Designing a minibinder for a Pseudomonas DUF6916 protein

The target is a DUF6916 domain-containing protein from Pseudomonas.

Target sequence: MTIESLLPLVGSCFVSQTSHGSMPLYLYSVEALDRRGLPEHFAAPLSLIFSGSTQQMMSQDNYLLEHAEIGSLKLFLVPVVAPGTAPRDSAHYYQALLS

Starting binder: MSEEEWKRKVRRAFEIAEEMEENPEKYPEVDFDKLFKKLLFYGFNGDRGLYTEENRREAEAFLRIMEEDLSDEEIREIFREYLS

The predicted pose of the binder on its target:
């Protein structure tokens, strides 16, 4: 997946399938990162930040996400602190790094 | 620490993990898929304070790899105990 294909999807819904039911996540941002020491056979990483309900917390794990435009994705999601631009206490945030 | 030192330590951590994965029978308790994903996450965010209380133990273990002069075996033990 490329940053060009993901940027138009910012704000759209990815539904996470969990053992506790389906949970909507919204793509908050997409960013290409510097390699920061990653060995050469890895691609430069993409950072995807998702926002989710404050009523539920997703633990760090692999999740299957479904999206109307791009279908199914398996992503390792890590709970992260809210981005500095986010309203206080508005959502829980998760990051996936694609490399 | 400097960005150059951070980059060197990240590369070392990945290289050690890759060497371990070449002999996975020696490390049956290690989930290498998750190990590499955690190394990726902390390698890009560990000095930036992006982690939550849920991943504090892992973040602290990763920072030991970056900030202390650990041997390869000490790093492998951190992978086995804290990042698997």
């Amino acid at each position: 997946m490329t940053i060009e294909s993901l940027l138009p999807l910012v704000g759209s819904c990815f539904v996470s399938q969990t053992s506790h039911g389906s949970m909507p996540l919204y793509l908050y941002s997409v960013e290409a990162l510097d390699r920061r020491g990653l060995p050469e056979h890895f691609a430069a990483p993409l950072s995807l930040i998702f926002s989710g309900s404050t009523q539920q917390m997703m633990s760090q794990d692999n999740y299957l996400l479904e999206h109307a435009e791009i279908g199914s994705l398996k992503l390792f999601l890590v709970p992260v602190v809210a981005p500095g631009t986010a309203p206080r206490d508005s959502a829980h945030y998760y990051q996936a790094l694609l490399s | 620490m400097s960005e150059e030192e951070w980059k060197r330590k990240v590369r070392r951590a990945f290289e050690i993990a890759e060497e371990m994965e070449e002999n996975p029978e020696k490390y049956p308790e290690v989930d290498f898929d998750k190990l590499f994903k955690k190394l990726l996450f902390y390698g890009f965010n560990g000095d930036r304070g992006l982690y939550t209380e849920e991943n504090r133990r892992e973040a602290e273990a990763f920072l030991r790899i970056m900030e202390e002069d650990l041997s390869d075996e000490e790093i492998r033990e951190i992978f086995r105990e804290y990042l698997s």

Nothing here has been made or tested, and every structure and binding effect is a computed prediction.

The first variant changes the binder's Glu54 to Ala. This helix 3 glutamate rests against the target's Ser59 and hydrogen bonds to the backbone of Gln60. Predicted affinity holds about level, and the starting design stays. Alanine makes no lasting contact with the target, which suggests that the glutamate's interactions add little.

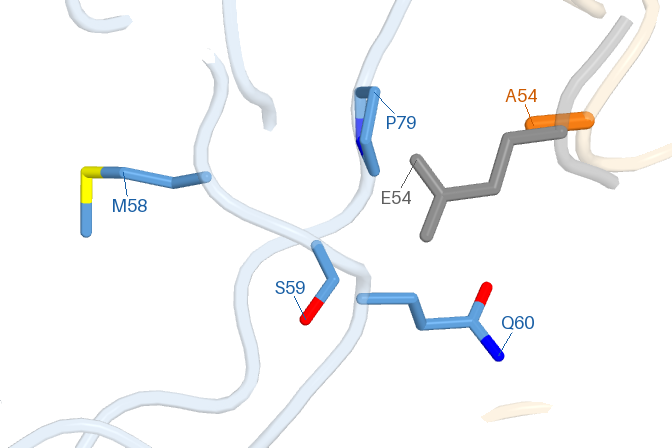
Glu54 to Ala near the target's Ser59 and Gln60, with the old side chain in gray, the new one in orange and target residues in blue. Each close-up shows one of several predicted models, with close polar atoms joined by dashes; the description keeps to bonds found in a majority of the models.

In the loop after helix 2, the binder's Asp47 forms a salt bridge with the target's Arg36. Changing Asp47 to Gln is predicted to be harmless but no improvement, so it is not kept. The neutral glutamine finds no regular partner. Salt bridges near solvent often gain little over contact with water, which may be the case here.

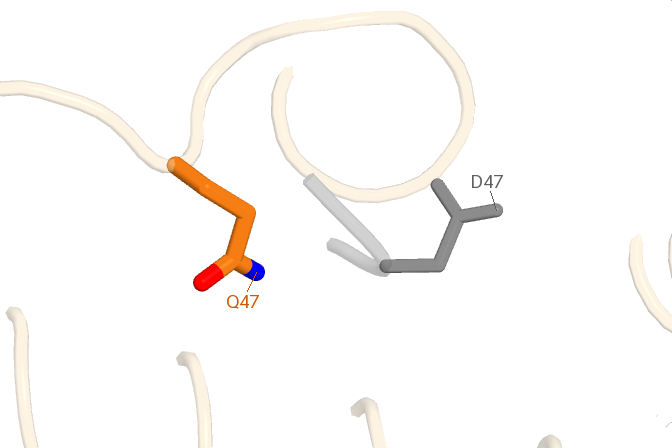
Asp47 to Gln, with the old binder laid onto the new pose and no target residue close enough to draw.

Next come two changes in helix 2, Lys37 to Leu and Phe41 to Val. The lysine hydrogen bonds to the target's Asn62 and leans on Phe76, while the phenylalanine covers the target's Val78, Val80 and Gln95. The variant ranks lower and is dropped. Leucine still meets Phe76 but cannot bond to Asn62, and the binder's Asp33 loses its bond to that residue too. Valine reaches Val78 and Leu97 on the target. Either change could be responsible.

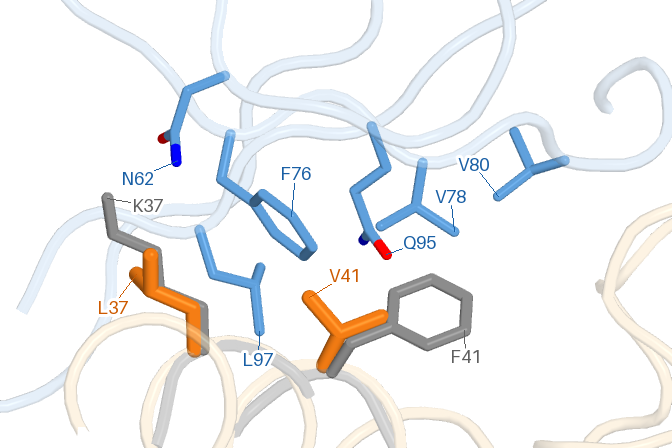
Lys37 to Leu and Phe41 to Val, with the target's Asn62, Phe76, Val78, Val80, Gln95 and Leu97.

Another variant pairs Phe41 to Leu with Phe14 to Leu. The binder's Phe14, in helix 1, lies against a hydrophobic loop patch formed by the target's Leu38, Pro39 and Phe42. Predicted affinity falls. Leu14 no longer reaches Leu38, and Leu41 touches only the target's Val78. The smaller side chains probably leave the surface less well covered, though their effects cannot be separated.

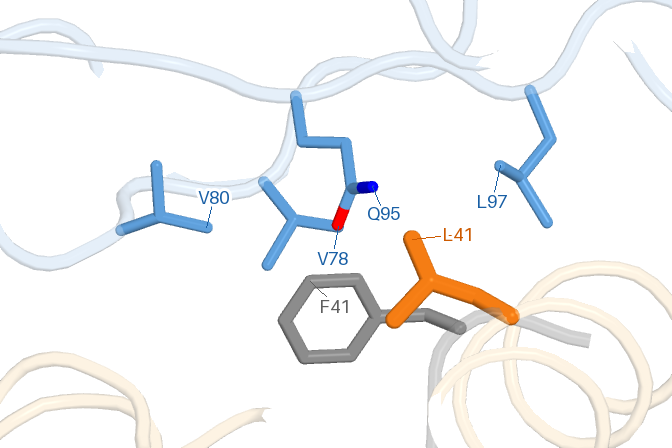
Phe41 to Leu, with the target's Val78, Val80, Gln95 and Leu97.

The binder's Lys38, in helix 2, lies against the target's Phe76. Changing Lys38 to His is disfavored by the calculation. Histidine keeps that contact and adds a hydrogen bond to the target's Gln60, as does the binder's Tyr42, but Glu54 and Glu58 in helix 3 lose theirs. The ring may disturb the arrangement around Gln60, although the contacts give no clear cause.

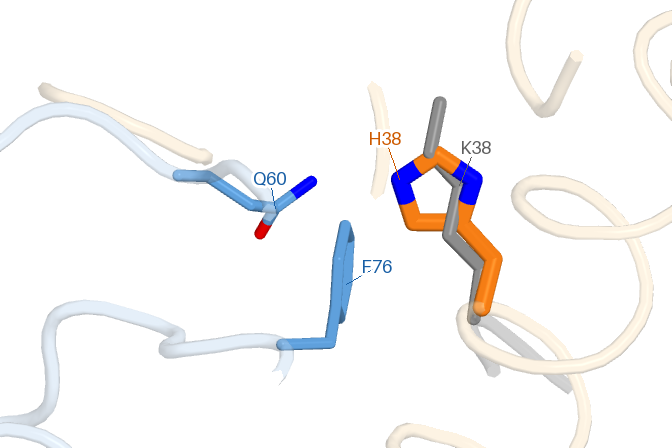
Lys38 to His, with the target's Gln60 and Phe76.

Phe14 to Gln is then combined with Glu58 to Leu. These replace the ring on the target's Leu38, Pro39 and Phe42 patch and a helix 3 glutamate that hydrogen bonds to the target's Gln60. The pair is expected to hurt binding, and the starting design remains the best so far. Gln14 only grazes the loop, and Leu58 only brushes Gln60. A polar group now faces a greasy patch and a greasy group faces a polar partner, so both are plausible causes.

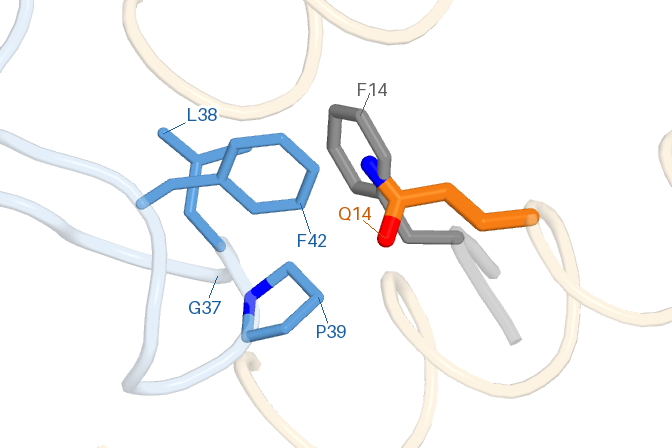
Phe14 to Gln, with the target's Gly37, Leu38, Pro39 and Phe42.

The next variant changes Phe41 to Met alone, replacing the ring over the target's Val78, Val80 and Gln95. It ranks about the same and is not adopted. Methionine keeps Val78 and Gln95 and trades Val80 for Leu97. An aromatic ring is apparently not required here.

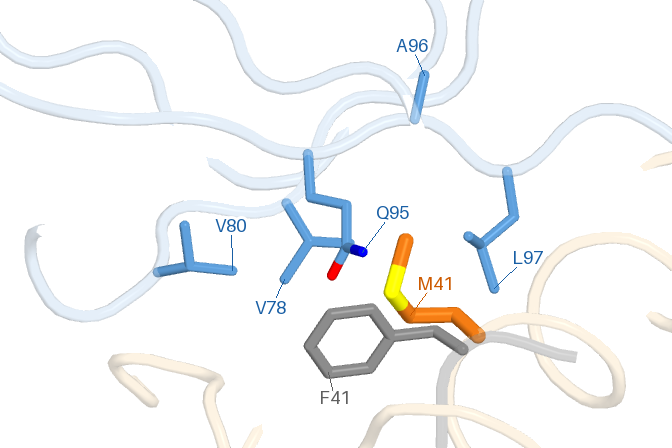
Phe41 to Met, with the target's Val78, Val80, Gln95 and Leu97.

In helix 1, the binder's Lys7 forms a salt bridge with the target's Asp34 and runs alongside Arg36 and Gly37. With Lys7 changed to Arg, predicted affinity is essentially unchanged, and lysine stays. Arginine keeps the contacts along the loop but not the salt bridge, which therefore seems dispensable.

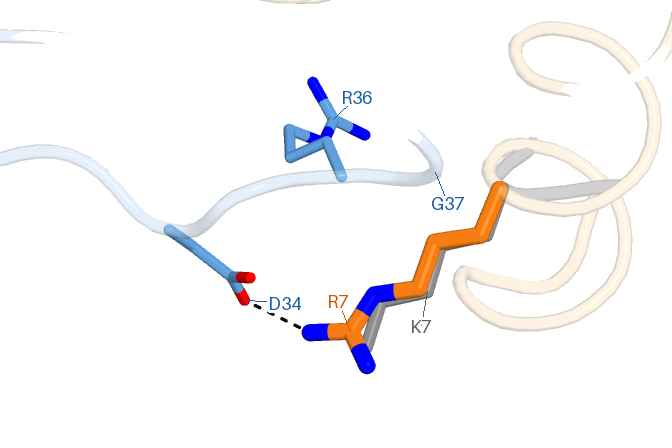
Lys7 to Arg, with the target's Asp34, Arg36 and Gly37.

The binder's Leu40, in helix 2, nestles against the target's Leu38, Leu97 and Ser99. The calculation neither favors nor disfavors Leu40 to Met, so leucine is retained. Methionine gives up Leu38 but still meets Leu97 and Ser99. A similarly sized hydrophobic side chain seems to do the job about as well.

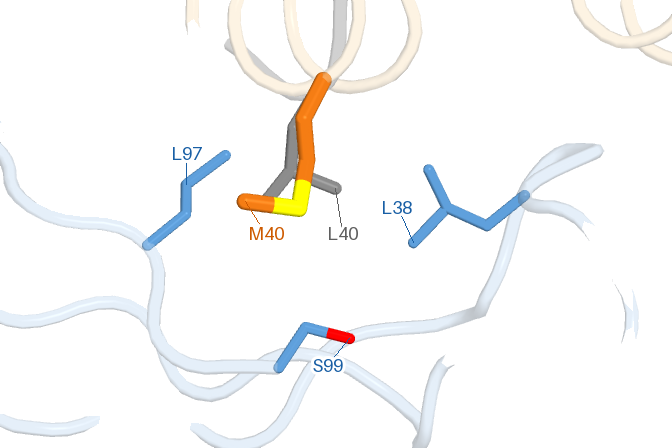
Leu40 to Met, with the target's Leu38, Leu97 and Ser99.

Phe41 to Asn comes together with Asn45 to His. Both old residues touch the target's Gln95, the phenylalanine by packing and the asparagine, a helical turn later, by a hydrogen bond. The pair is predicted to be harmless, without displacing the starting design. Both new side chains hydrogen bond to Gln95. Asn41 also touches the target's Val78 and Leu97, and His45 reaches its Leu33. These contacts may offset the lost ring, and they show that position 41 can be small and polar in this company.

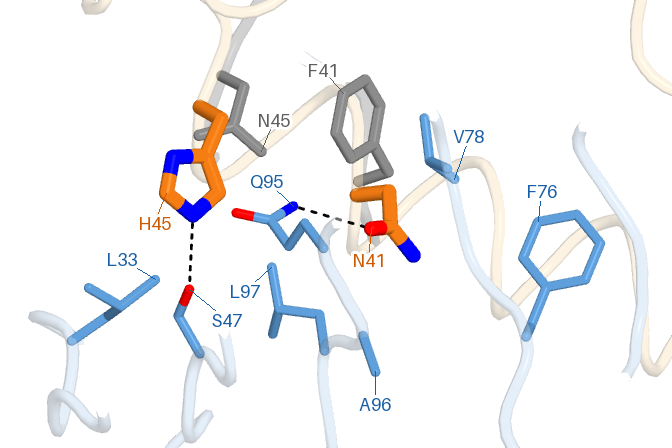
Phe41 to Asn and Asn45 to His, with the target's Leu33, Val78, Gln95 and Leu97.

Now Lys37 to Met is tried alone, replacing the side chain that bonds to the target's Asn62 and leans on Phe76. Predicted affinity falls. As with leucine, the Phe76 contact survives while both position 37 and the binder's Asp33 lose their bonds to Asn62. Lysine probably suits this spot because it offers a hydrocarbon stem to the ring and a charged tip to its polar neighbors. Its loss could also account for the earlier result with Leu37 and Val41.

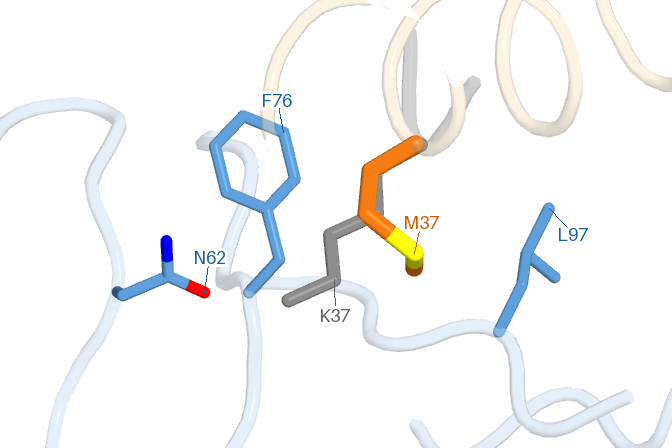
Lys37 to Met, with the target's Asn62, Phe76 and Leu97.

The next variant changes Asn45 to Ser and Tyr51 to Phe. The asparagine hydrogen bonds to the target's Gln95, and the tyrosine, in the binder's loop, only skims the target's Val81. The variant ranks higher and becomes the best design so far. Serine keeps the Gln95 bond, while Phe51 has no persistent target contact. Elsewhere, the binder's Phe36 meets the target's Phe42, and its Asn55 bonds to Gln60. The binder may be settling differently, but neither change can be credited alone.

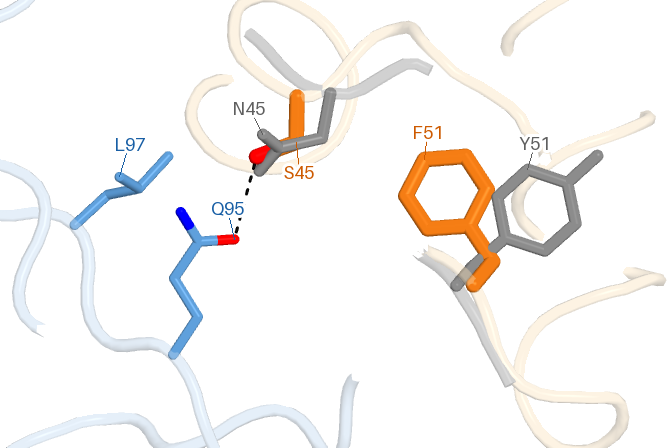
Asn45 to Ser and Tyr51 to Phe, with the target's Gln95 and Leu97.

On this new background, the binder's Phe44 in helix 2 sits among the target's Arg35, Arg36, Leu38 and Pro45. Changing Phe44 to Ile raises predicted affinity, and the change is carried forward. Isoleucine touches the target's Leu33, Arg36 and Pro45, while Val10 and Arg11 in the binder's helix 1 gain contacts with Gly37 and Pro39. The more compact hydrophobic side chain may let this target loop sit closer to helix 1.

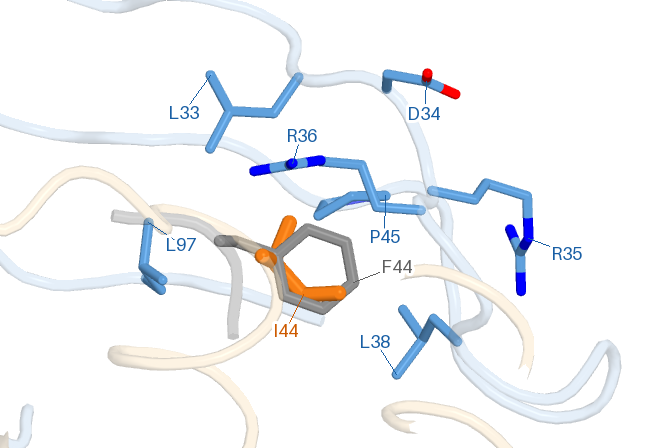
Phe44 to Ile, with the target's Leu33, Arg35, Arg36, Leu38 and Pro45.

Lys7 to Glu reverses the charge of a binder residue that now simply lies along the target's Arg36 and Gly37. It ranks about level with the best design so far and is left out. Glutamate makes the same contacts. Since arginine was also tolerated, the side chain's stem probably matters more than its charge.

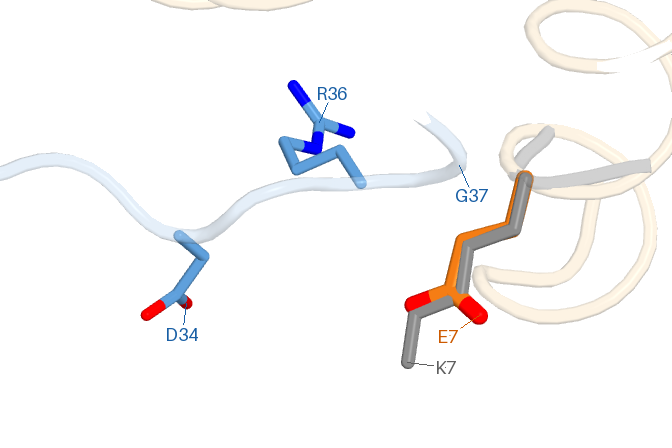
Lys7 to Glu, with the target's Asp34, Arg36 and Gly37.

In helix 3, the binder's Asn55 currently hydrogen bonds to the target's Gln60. Asn55 to Gln is predicted to be helpful and joins the best design so far. Glutamine bonds instead to the backbone of the target's Pro79, and the binder's Leu50 gains contact with that proline. Asparagine made this backbone bond in the starting design, so the longer side chain may be recovering it in the adjusted pose.

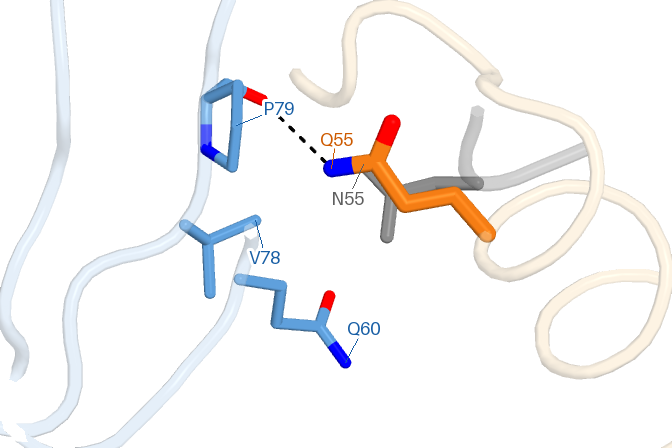
Asn55 to Gln, with the target's Gln60, Val78 and Pro79.

Another variant changes Glu3 to Met and Leu50 to Ile. The helix 1 glutamate forms a salt bridge with the target's Arg36. The loop leucine lies across the target's Pro79, Val80 and Val81, with a backbone hydrogen bond to Pro79. The calculation disfavors the pair, and it is dropped. Methionine hardly reaches Arg36. Isoleucine's side chain meets only Val80, and its backbone bond shifts to Val81. The lost charge pair or a poorer fit of the differently branched side chain could each explain the result.

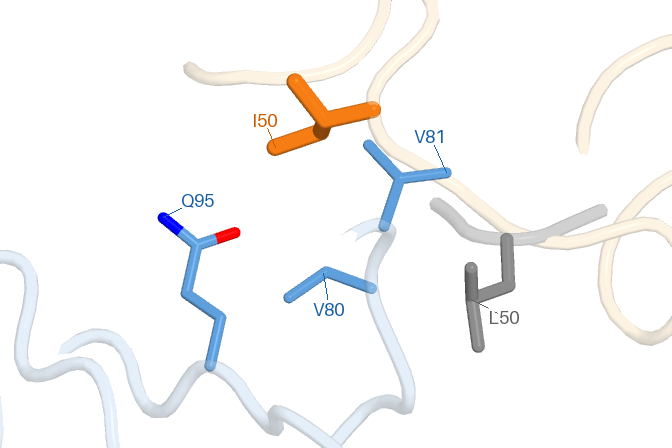
Leu50 to Ile, with the old binder laid onto the new pose, beside the target's Val80, Val81 and Gln95.

The binder's Gly43, in helix 2, makes only glancing contact with the target's Arg36. Gly43 to Ser is expected to neither help nor hurt, so glycine stays. Serine lightly brushes the target's Arg36 and Leu38, while contacts elsewhere are both gained and lost. There appears to be room for a small side chain, but little reward.

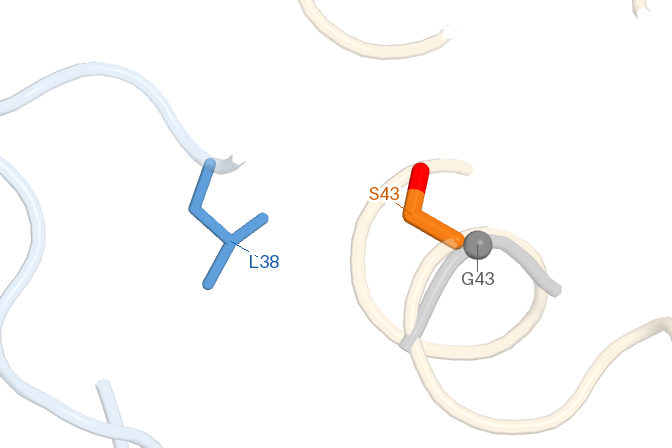
Gly43 to Ser, with the target's Leu38.

The best design overall carries Phe44 to Ile, Asn45 to Ser, Tyr51 to Phe and Asn55 to Gln. It ranks far above the start, and its interface is predicted with confidence.

Final binder: MSEEEWKRKVRRAFEIAEEMEENPEKYPEVDFDKLFKKLLFYGISGDRGLFTEEQRREAEAFLRIMEEDLSDEEIREIFREYLS

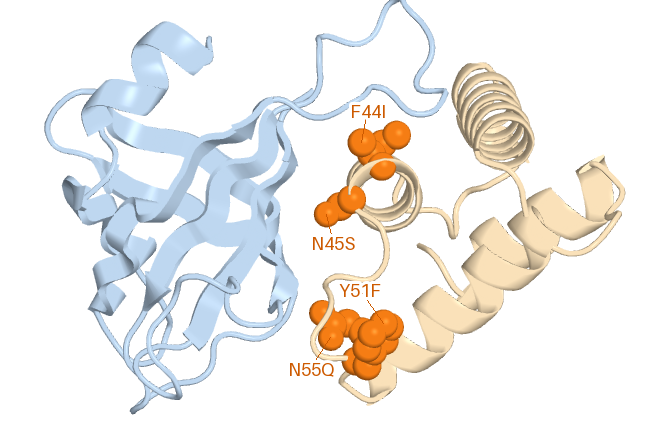
The final complex, with the target in pale blue, the binder in pale orange and the changed side chains as orange spheres.

The predictions favor a binder that covers the target's loop from Leu33 to Pro45 and its strand surface around Phe76, Val78 and Leu97. For the loop, they prefer isoleucine to phenylalanine at binder position 44. They also support keeping Phe14 against the target's Leu38, Pro39 and Phe42, though it was only replaced in paired changes. On the strands, leucine or methionine serves at binder position 40, and position 41 accepts phenylalanine, methionine or, alongside His45, asparagine. Lysines are favored at binder positions 37 and 38 beside the target's Phe76.

Around this core, the favored design has a hydrogen bonding side chain at position 45 for the target's Gln95, glutamine at 55 for the backbone of Pro79, and Leu50 lying along Pro79 to Val81. Charge appears to matter little at binder positions 7, 47 and 54. The predictions argue against a purely hydrophobic residue at 37 or histidine at 38 and, less certainly, against shrinking Phe14 or replacing Glu3, Leu50 or Glu58.